An aspartate in a short helical stretch, with loops to either side, marked the binding site on the target, a C_GCAxxG_C_C family protein from Methanoregulaceae (possibly a single domain of it). The binder was an antibody Fv. All structures were computed, and each change in binding reflects a model's assessment of the predicted interface, not a measurement.

Target: MAKADEAVTSFKRGFSCSQAVLSCYSEELGLDRDVANRVACGFGGGIARMGNICGAVAGAIMVIGMKRGTTRPDDTAARERTYALVQQFIRDYTTKNGSIACPDLLGHDMADPVQFKEALEKKVAARICPGLVEDAVTVLERILNE

Starting Fv: VH: QVQLVQSGAEVKKPGESVKVSCKASGYYSGLNLFHWVRQAPGQGLEWMGWIFQFQGEIQYNEKFKGRVTITADKSTSTAYMELSSLRSEDTAVYYCARITTGGGYWGQGTTVTVSS VL: DIQMTQSPSSLSASVGDRVTITCKASQNIGNSFAWYQQKPGKAPKLLISSALGQASGVPSRFSGSGSGTDFTLTISSLQPEDFATYFCQQWEGGRWTFGQGTKVEIK

This is the structural model for those sequences.
């Protein structure tokens, strides 16, 4: 099963976008799956439903960090390389989906109670977010395997 | 809520240039991907290019390459489209737009009239 | 560039009619596809995208179908406010192209 398919399946089972994206890399990263899910949990719903950065994007940034990040504050070169990968991810994701902001991507501000109710009634997240998760993993696979 | 507000109408003579602005508001306004589209009177929509505001990465429709310059100012969340060596057939309404999985966000349009 | 061919270029219809507009891409564009409505003097308004389905605030009488190269917009029961020009659009690979438009006129 391709990583994108695994992530979409995880999302449809009830995990957040951020959990779905990070956890499908758990085995490859040597990361305990429960640890991955705990780390990613708070980024769901545009950072705890506050209508901020898309959880799929946040999950992807965590994956990039796990593969390329530095643990040393003085390793400037590694930090800049990691930042360049994150910027490339955001550019490619935005080119496809138009934004990294949850309210832009859903057409609804989930932090607004009226819009949240409408989005629930219309199943907006169920219609859009699987594709966002899939796109995040697809872009990750492209940029990390180059 | 994303809003795109464009600069006002322009009247120009052939050979001059025009620069249209598009200011975005909303979430992550400094990371906008702006598209420019024009529509001549009675005609269809014609894509001119896009800019990713943060890094200034650009793609042009080859029809306009050499005459169009698209730029952005991240600090003001504003994109610009400049069309040089204007001809009468450049008379059109010029739109900026953002299309996302959640919707289409178009500016109000800027009418540019090129006449002697 | 990918060519988008709409059919028909215009049509006349009465209130209550079912209207069908088609759009054909010159190559496979997957689901990178949308339909717009435009009234005179106004910016285009997104009606339907393959990713979103109906855009927010769009009446249920508007539906879209198709994928790959052949796409259809259907208005199940035409209303007075639906007399407008309709455009299809593709964005495969980040480059936009539009169909030439279909003008829907009152009979």
């Amino acid at each position: 099963m391709a990583k994108a398919d695994e992530a979409v399946t995880s999302f449809k089972r009830g995990f957040s976008c951020s959990q779905a994206v990070l956890s499908c890399y758990s085995e490859e990263l040597g990361l305990d799956r429960d640890v991955a899910n705990r780390v990613a949990c708070g980024f769901g719903g545009g950072i705890a439903r506050m209508g901020n950065i898309c959880g799929a994007v946040a999950g992807a940034i965590m994956v990039i960090g796990m593969k390329r990040g530095t643990t040393r504050p003085d390793d400037t070169a590694a930090r800049e390389r990691t930042y360049a990968l994150v910027q490339q991810f955001i550019r490619d994701y935005t080119t496809k989906n138009g934004s990294i902001a949850c309210p832009d991507l859903l057409g609804h501000d989930m932090a607004d109670p009226v819009q949240f109710k409408e989005a629930l009634e219309k199943k907006v997240a169920a219609r859009i977010c699987p594709g966002l998760v899939e796109d995040a993993v697809t872009v990750l696979e492209r940029i990390l395997n180059e | 809520q994303v809003q795109l507000v464009q600069s006002g109408a322009e009247v120009k003579k052939p050979g001059e240039s025009v620069k249209v602005s598009c200011k975005a508001s909303g979430y992550y306004s400094g990371l906008n991907l702006f598209h420019w589209v024009r529509q001549a009177p009675g005609q269809g929509l014609e894509w001119m290019g896009w800019i990713f505001q943060f890094q200034g990465e650009i793609q042009y429709n080859e029809k306009f390459k050499g005459r169009v310059t698209i730029t952005a100012d991240k600090s003001t969340s504003t994109a610009y489209m400049e069309l040089s060596s204007l001809r009468s057939e450049d008379t059109a309404v010029y739109y900026c737009a953002r299309i996302t999985t959640g919707g289409g966000y178009w500016g109000q349009g800027t009418t540019v009239t090129v006449s002697s | 560039d990918i060519q988008m061919t709409q059919s028909p270029s215009s049509l006349s219809a009465s209130v209550g009619d079912r209207v069908t507009i088609t759009c054909k891409a010159s190559q496979n564009i997957g689901n990178s596809f949308a339909w717009y409505q435009q009234k005179p003097g106004k910016a285009p308004k997104l009606l339907i995208s393959s990713a979103l389905g109906q855009a927010s605030g769009v009446p249920s009488r508007f539906s879209g179908s198709g994928s790959g190269t052949d796409f259809t917009l259907t208005i199940s029961s035409l209303q007075p406010e639906d007399f407008a020009t309709y455009f299809c659009q593709q964005w495969e690979g980040g480059r936009w192209t539009f169909g030439q438009g279909t003008k829907v006129e009152i009979k």

Numbering is sequential along each chain, and residues not marked heavy or light belong to the target. Initially, heavy CDR-H1 lay against I53, I100 and A101, and CDR-H2 against the helix bearing Q87, R91 and T94. CDR-H3 followed N97 to L105, with heavy R98 salt-bridged to the aspartate, D104. Each variant was built on and compared with the incumbent, the best design to that point, which persisted unless replaced.

Variant 1 combined heavy L31F+T100I+G102S with light G94R. Heavy L31 had packed on I100, heavy T100 on G98 and D104, and heavy G102 had bonded to the L105 backbone; light G94 grazed T95. With these mutations introduced, predicted affinity fell sharply. No reliable pose emerged, and no single mutation could be blamed.

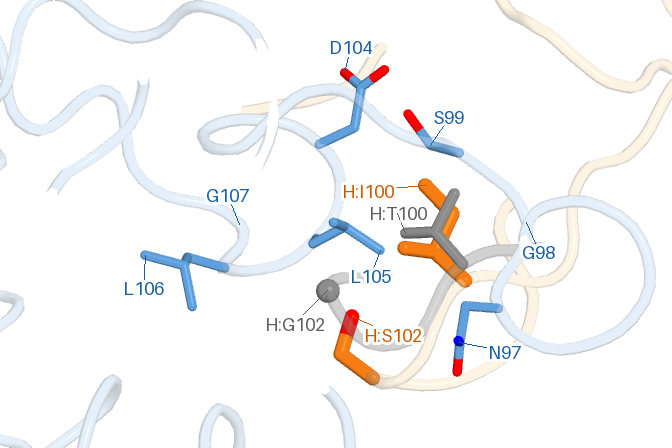
Heavy T100I+G102S near N97, G98, D104 and L105, with old side chains gray, new ones orange and target residues blue. These views use one predicted model apiece and draw its polar contacts as dashes; some don't hold up in repeat predictions, and the text doesn't count them.

Variant 2, light L52E, replaced a CDR-L2 leucine that packed on I128 and hydrogen-bonded through its backbone to R127. The modelled complex was tighter, and this became the incumbent. The glutamate only brushed R127, but the backbones of light A55 and light G57 gained hydrogen bonds to K122 and E118, respectively. The benefit may have come from the light chain settling differently.

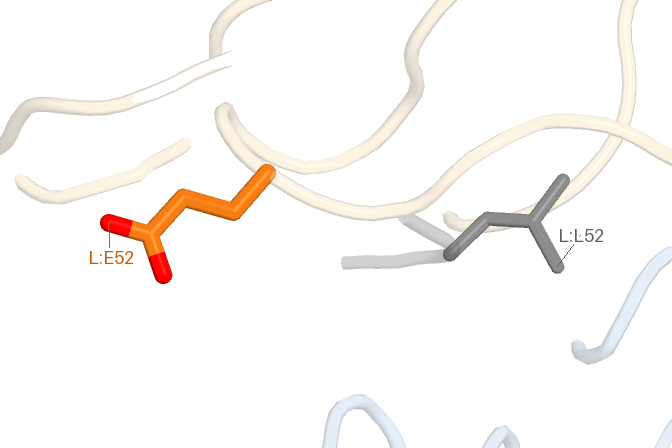
Light L52E, with the old binder superposed on the new pose and no target residue near enough to draw.

Variant 3, heavy T100S, trimmed the threonine that packed on G98 and D104 and bonded to the D104 backbone. Carrying it, the binder was predicted to attach far less firmly. Serine kept those contacts, but heavy Y27 lost P103 and heavy Y28 lost I53 as CDR-H1 contacts rearranged. Threonine's particular branched shape may have helped position the adjoining loops.

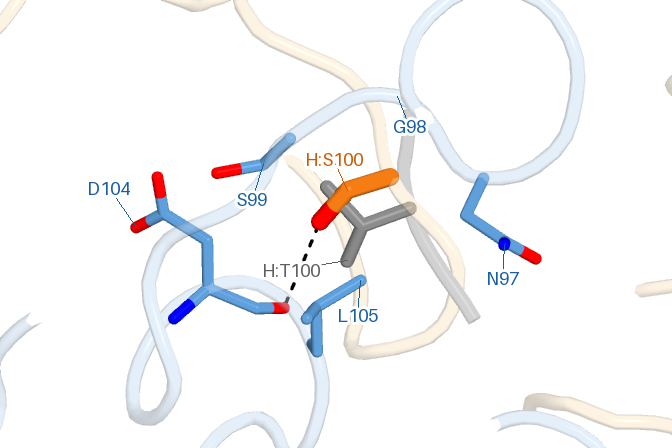
Heavy T100S beside G98, D104 and L105.

Variant 4 was heavy Y28F+W50Q+F52L+T101S. The original residues touched, respectively, N52, I53, I100 and A101; T95; R91 and T94; and N97 and L105. Predicted affinity dropped steeply. The model could not place the binder with confidence, perhaps because all three heavy loops were disturbed at once.

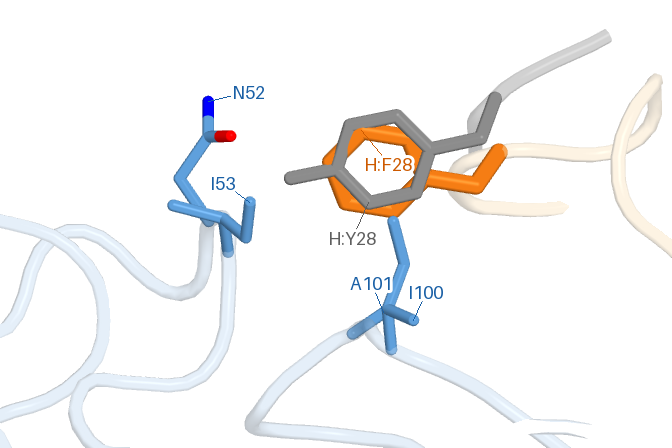
Heavy Y28F beside N52, I53, I100 and A101.

Variant 5, heavy G103S, altered a glycine that skirted D104 and G107. When it was introduced, the modelled complex was essentially no different, and the incumbent stayed. Serine bonded to the D104 backbone and neighbouring residues added hydrogen bonds, but heavy Q55 lost its bond to Q87, possibly offsetting these gains.

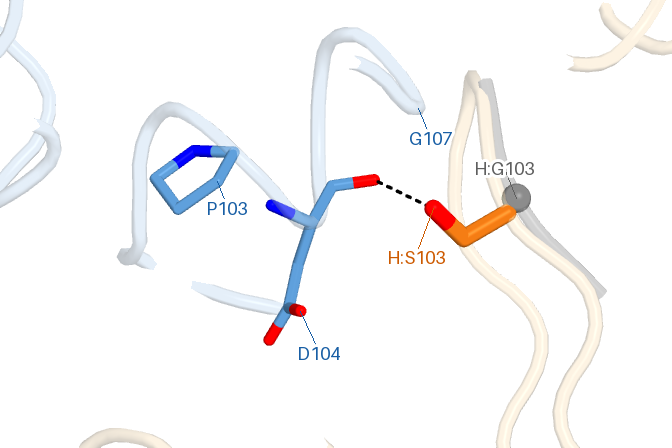
Heavy G103S near P103, D104 and G107.

Variant 6, light S32R, replaced a serine hydrogen-bonded to K96. The binder was expected to attach about as firmly, and the mutation was not retained. Arginine formed a salt bridge with D135 and bonded to the K96 backbone, but its charge also lay close to that lysine's. Attraction and repulsion may have cancelled.

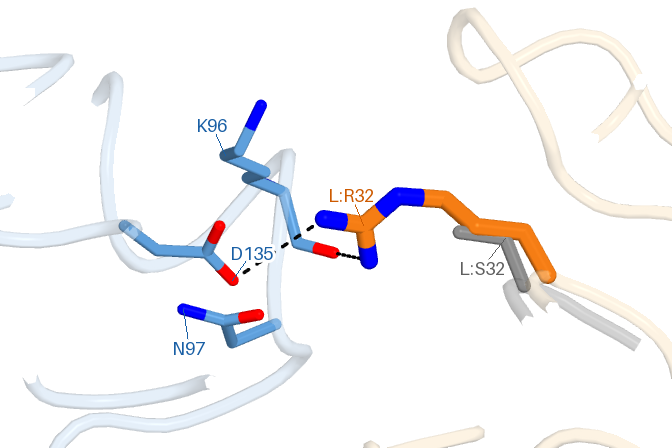
Light S32R with K96, N97 and D135.

Variant 7, heavy N32G, removed a CDR-H1 side chain with no persistent target contact. Computed affinity rose, making this the incumbent. Glycine itself hardly touched the target, but adjacent heavy L31 gained backbone hydrogen bonds with S99 and I100 and packed on A101, while heavy Y28 let go of N52 and I53. Glycine's small size and flexibility probably let the two backbones pair.

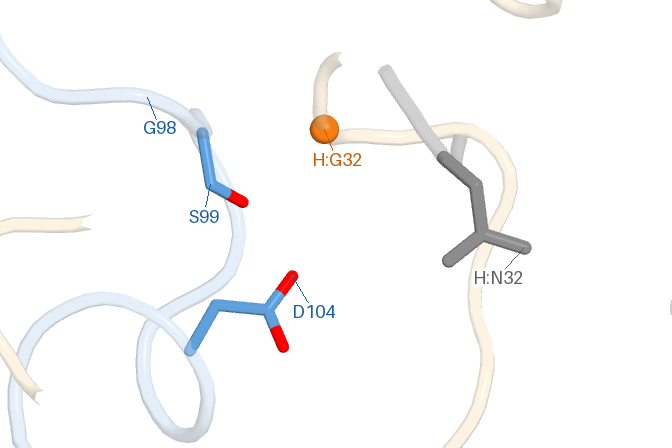
Heavy N32G near G98, S99 and D104, with the old binder superposed on the new pose.

Variant 8, heavy T100D, changed the threonine resting on G98 and D104. The predicted complex was much weaker. Aspartate kept the packing but lost the bond to the D104 backbone and put negative charge beside that acidic residue. Repulsion probably added to the cost of losing threonine, which even neutral serine had incurred.

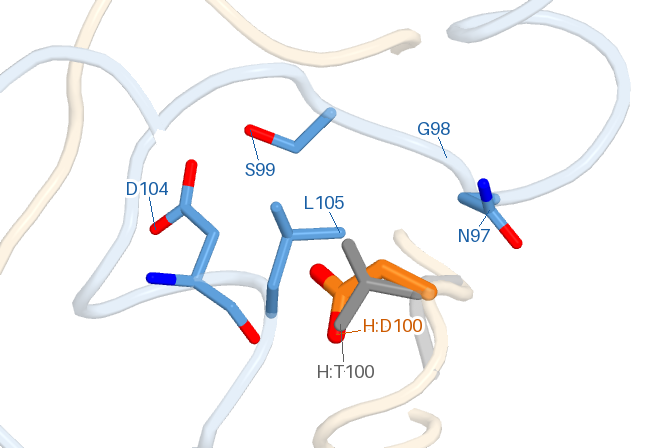
Heavy T100D beside G98, S99 and D104.

Variant 9, light G94Y, enlarged the CDR-L3 glycine at the edge of T95. Carrying it, the binder was predicted to attach less firmly. Tyrosine packed on R91 and T95 and bonded to D92, but light W91 lost its hold on K96. The added bulk may have unsettled the loop.

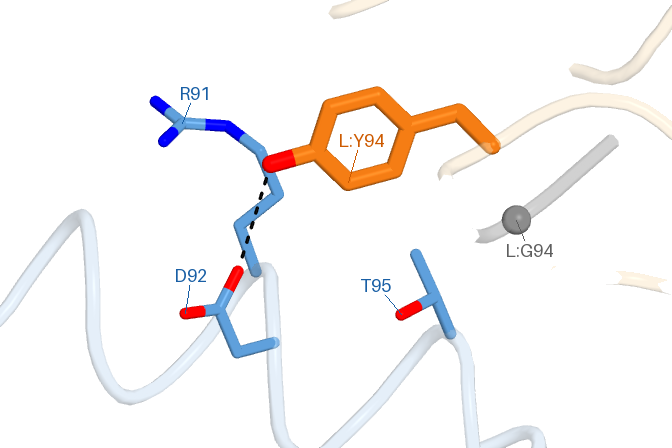
Light G94Y with R91, D92 and T95.

Variant 10, light G94F, put phenylalanine at the same glycine near T95. Predicted affinity fell. The ring packed on T95, while heavy E57 stopped packing on R91. Both aromatics thus cost an existing contact, suggesting that ring bulk, rather than the hydroxyl, suited this position poorly.

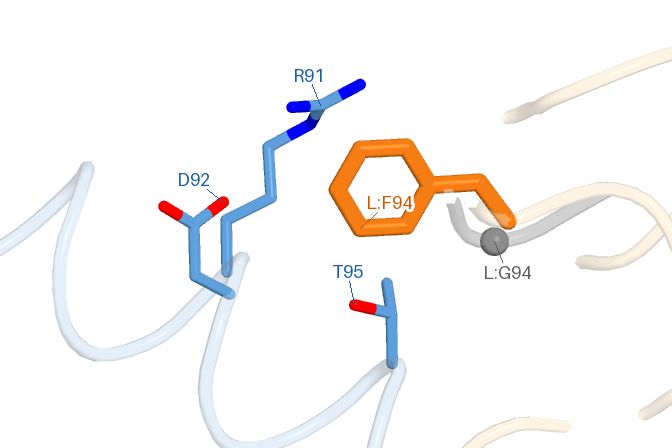
Light G94F with R91, D92 and T95.

Variant 11 was heavy G32R+F52L+I99W+T100P. Heavy F52 had packed on I90 and T94; the other three lay along N97 to S99, with heavy T100 also bonded to D104. The modelled complex was far weaker, with no dependable pose. Crowding and loss of the threonine were plausible but inseparable causes.

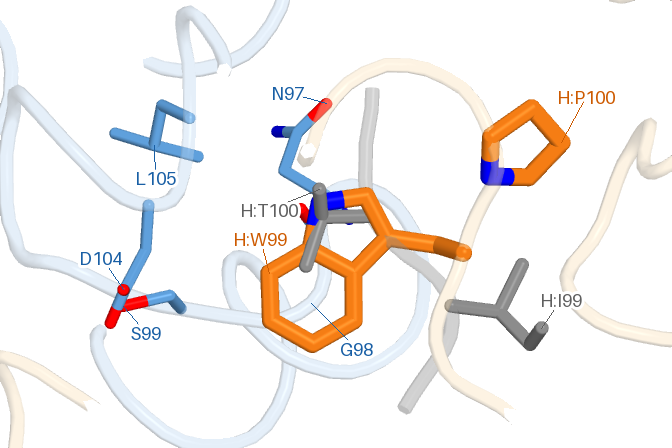
Heavy I99W+T100P near N97, G98 and D104.

Variant 12 joined heavy S29H+I99H+T100Q to light W91Y. Heavy S29 and heavy I99 had made only glancing contacts, whereas heavy T100 held D104 and light W91 held K96. The binder was expected to attach much less firmly. Glutamine made no lasting contact, tyrosine only grazed T95 and K96, and heavy T101 lost its backbone bond with N97. Both CDR3 loops appeared to have loosened.

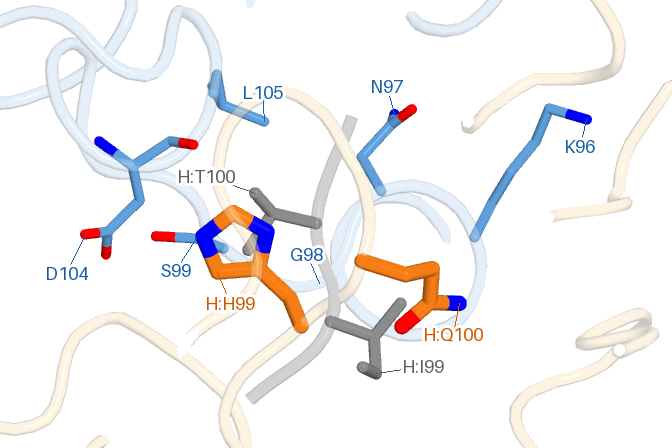
Heavy T100Q+I99H near K96, N97, G98 and D104.

Variant 13 was heavy S29F+L31F+I99H+G102P. Heavy L31 had engaged I53 and S99 to A101, and heavy G102 the L105 backbone; the other two were peripheral. With these introduced, predicted affinity fell markedly. Heavy F31 kept the leucine's contacts. Proline, which lacks an amide hydrogen, packed on L105, L106 and I128 without the backbone bond, and heavy T101 lost its own to N97. Disrupted CDR-H3 pairing was a likely, though unisolated, cause.

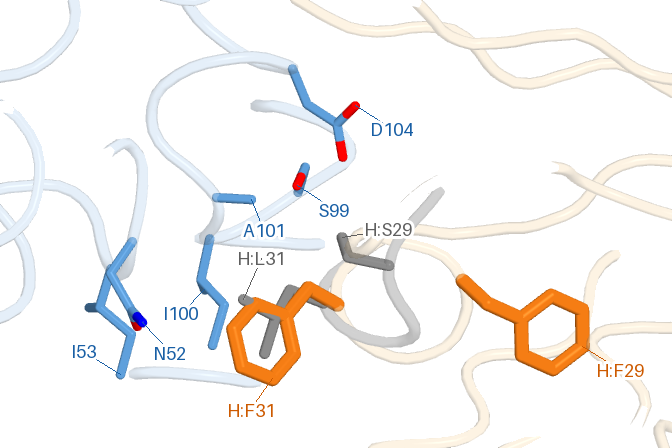
Heavy L31F+S29F near I53, I100, A101 and D104.

Variant 14 combined heavy L31F+F54H with light S32M+G94A. Heavy L31 and heavy F54 had both packed on I100, the latter also on I90; the light residues brushed K96 and T95. The computed complex was weaker. Heavy F31 kept only its I100 packing, and histidine and alanine made no stable contact. Methionine packed on K96, but light N31 and light W91 lost their bonds to it. Poorer coverage of the target's isoleucines may have contributed.

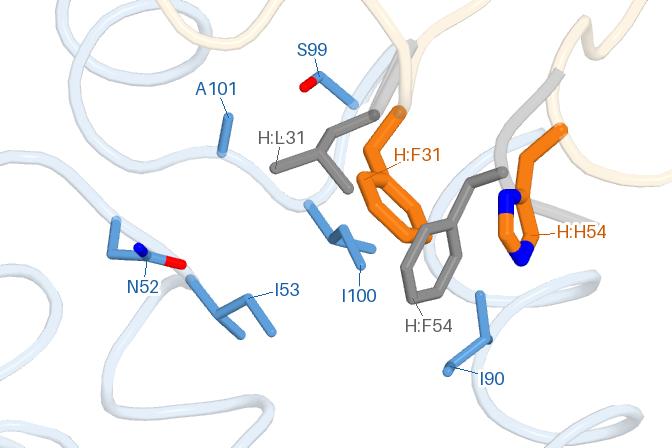
Heavy L31F+F54H near I53, I90 and I100.

Variant 15 was heavy Y28N+Q55L+T101V+G103S. Heavy Y28 and heavy G103 had no regular contacts by this stage, heavy Q55 touched Q87 and I90, and heavy T101 engaged N97, L105 and L132. Carrying these mutations, the binder was predicted to attach more firmly, and it became the incumbent. Leucine packed along Q87, I90 and R91, valine preserved the N97 backbone bond, serine bonded to the D104 backbone, and asparagine grazed D104. Better helix packing may have helped, but credit could not be assigned; heavy G103S alone had been neutral in an earlier background.

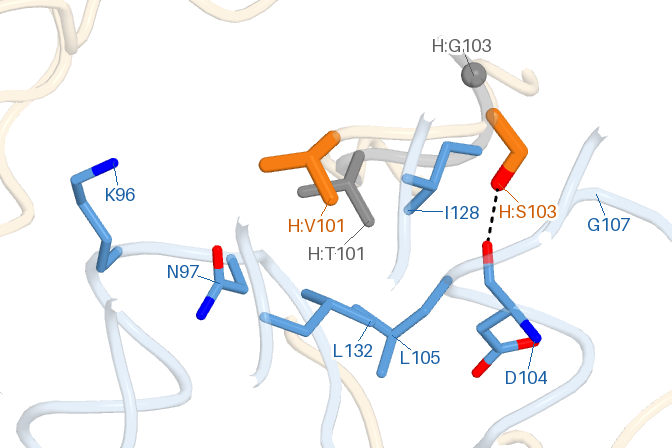
Heavy T101V+G103S near N97, D104, L105 and L132.

Variant 16, heavy F52L, shrank the residue packed on I90 and T94. Predicted affinity declined. Leucine reached only T94, suggesting that the ring was needed to span both helix residues.

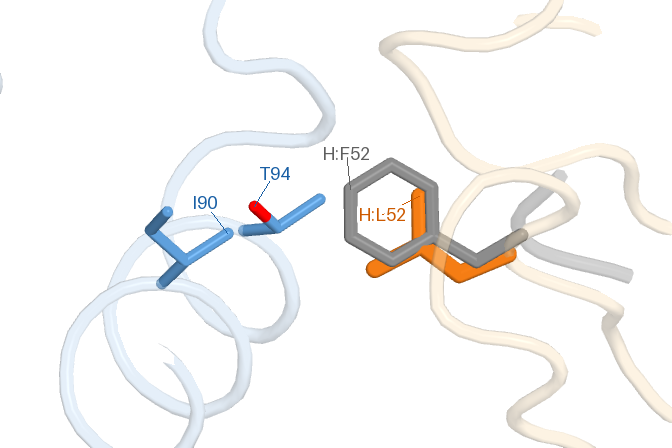
Heavy F52L with I90 and T94.

Variant 17 joined heavy Y27N+F52P+Y105R to light G94L. Heavy Y27 had packed on P103, D104 and D109 and bonded to D109 and Q115, and heavy F52 had covered I90 and T94; the others skimmed G107 and T95. The modelled complex was far weaker. None of the new residues held a contact, and the salt bridge from heavy E57 to R91 disappeared. Losing two well-packed rings probably contributed.

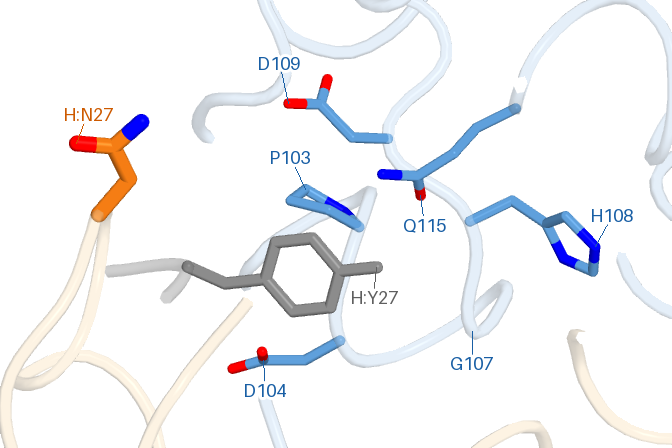
Heavy Y27N near P103, D104, D109 and Q115.

The best design was variant 15, carrying light L52E and heavy Y28N+N32G+Q55L+T101V+G103S. It had a confidently modelled interface and was predicted to bind far better than the starting Fv.

Final Fv: VH: QVQLVQSGAEVKKPGESVKVSCKASGYNSGLGLFHWVRQAPGQGLEWMGWIFQFLGEIQYNEKFKGRVTITADKSTSTAYMELSSLRSEDTAVYYCARITVGSGYWGQGTTVTVSS VL: DIQMTQSPSSLSASVGDRVTITCKASQNIGNSFAWYQQKPGKAPKLLISSAEGQASGVPSRFSGSGSGTDFTLTISSLQPEDFATYFCQQWEGGRWTFGQGTKVEIK

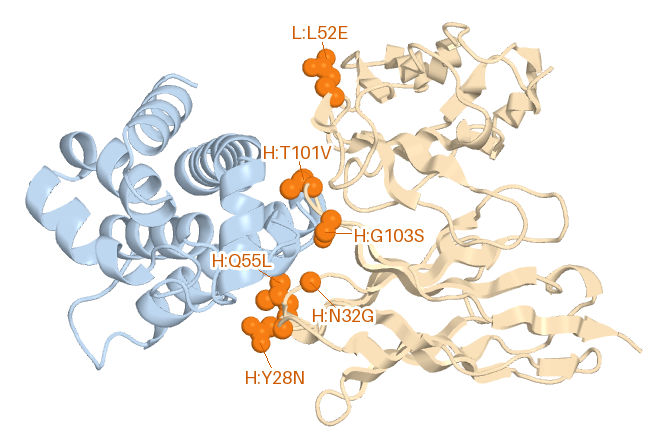
The final complex, with the target pale blue, the binder pale orange and side chains differing from the start as orange spheres.

Overall, the predictions favored a binder that paired its backbone with the target's N97 to L105 stretch, through heavy L31, L33, V101 and G102, apparently helped by glycine at heavy 32. Around D104 they favored threonine at heavy 100, where even serine was costly, with heavy R98 supplying the countercharge and heavy Y27 covering P103 and D109. The exposed I53, I90, T94 and I100 were matched by hydrophobic side chains: leucine at heavy 31 and 55 and phenylalanine at heavy 52 and 54. Heavy E57 paired with R91, light N31 and W91 held K96, and glutamate was preferred to leucine at light 52. The predictions argued against replacing heavy T100, particularly with an acid beside D104, shrinking heavy F52, or placing an aromatic ring at light 94 and, less certainly, against proline where CDR-H3 bonded to the target backbone.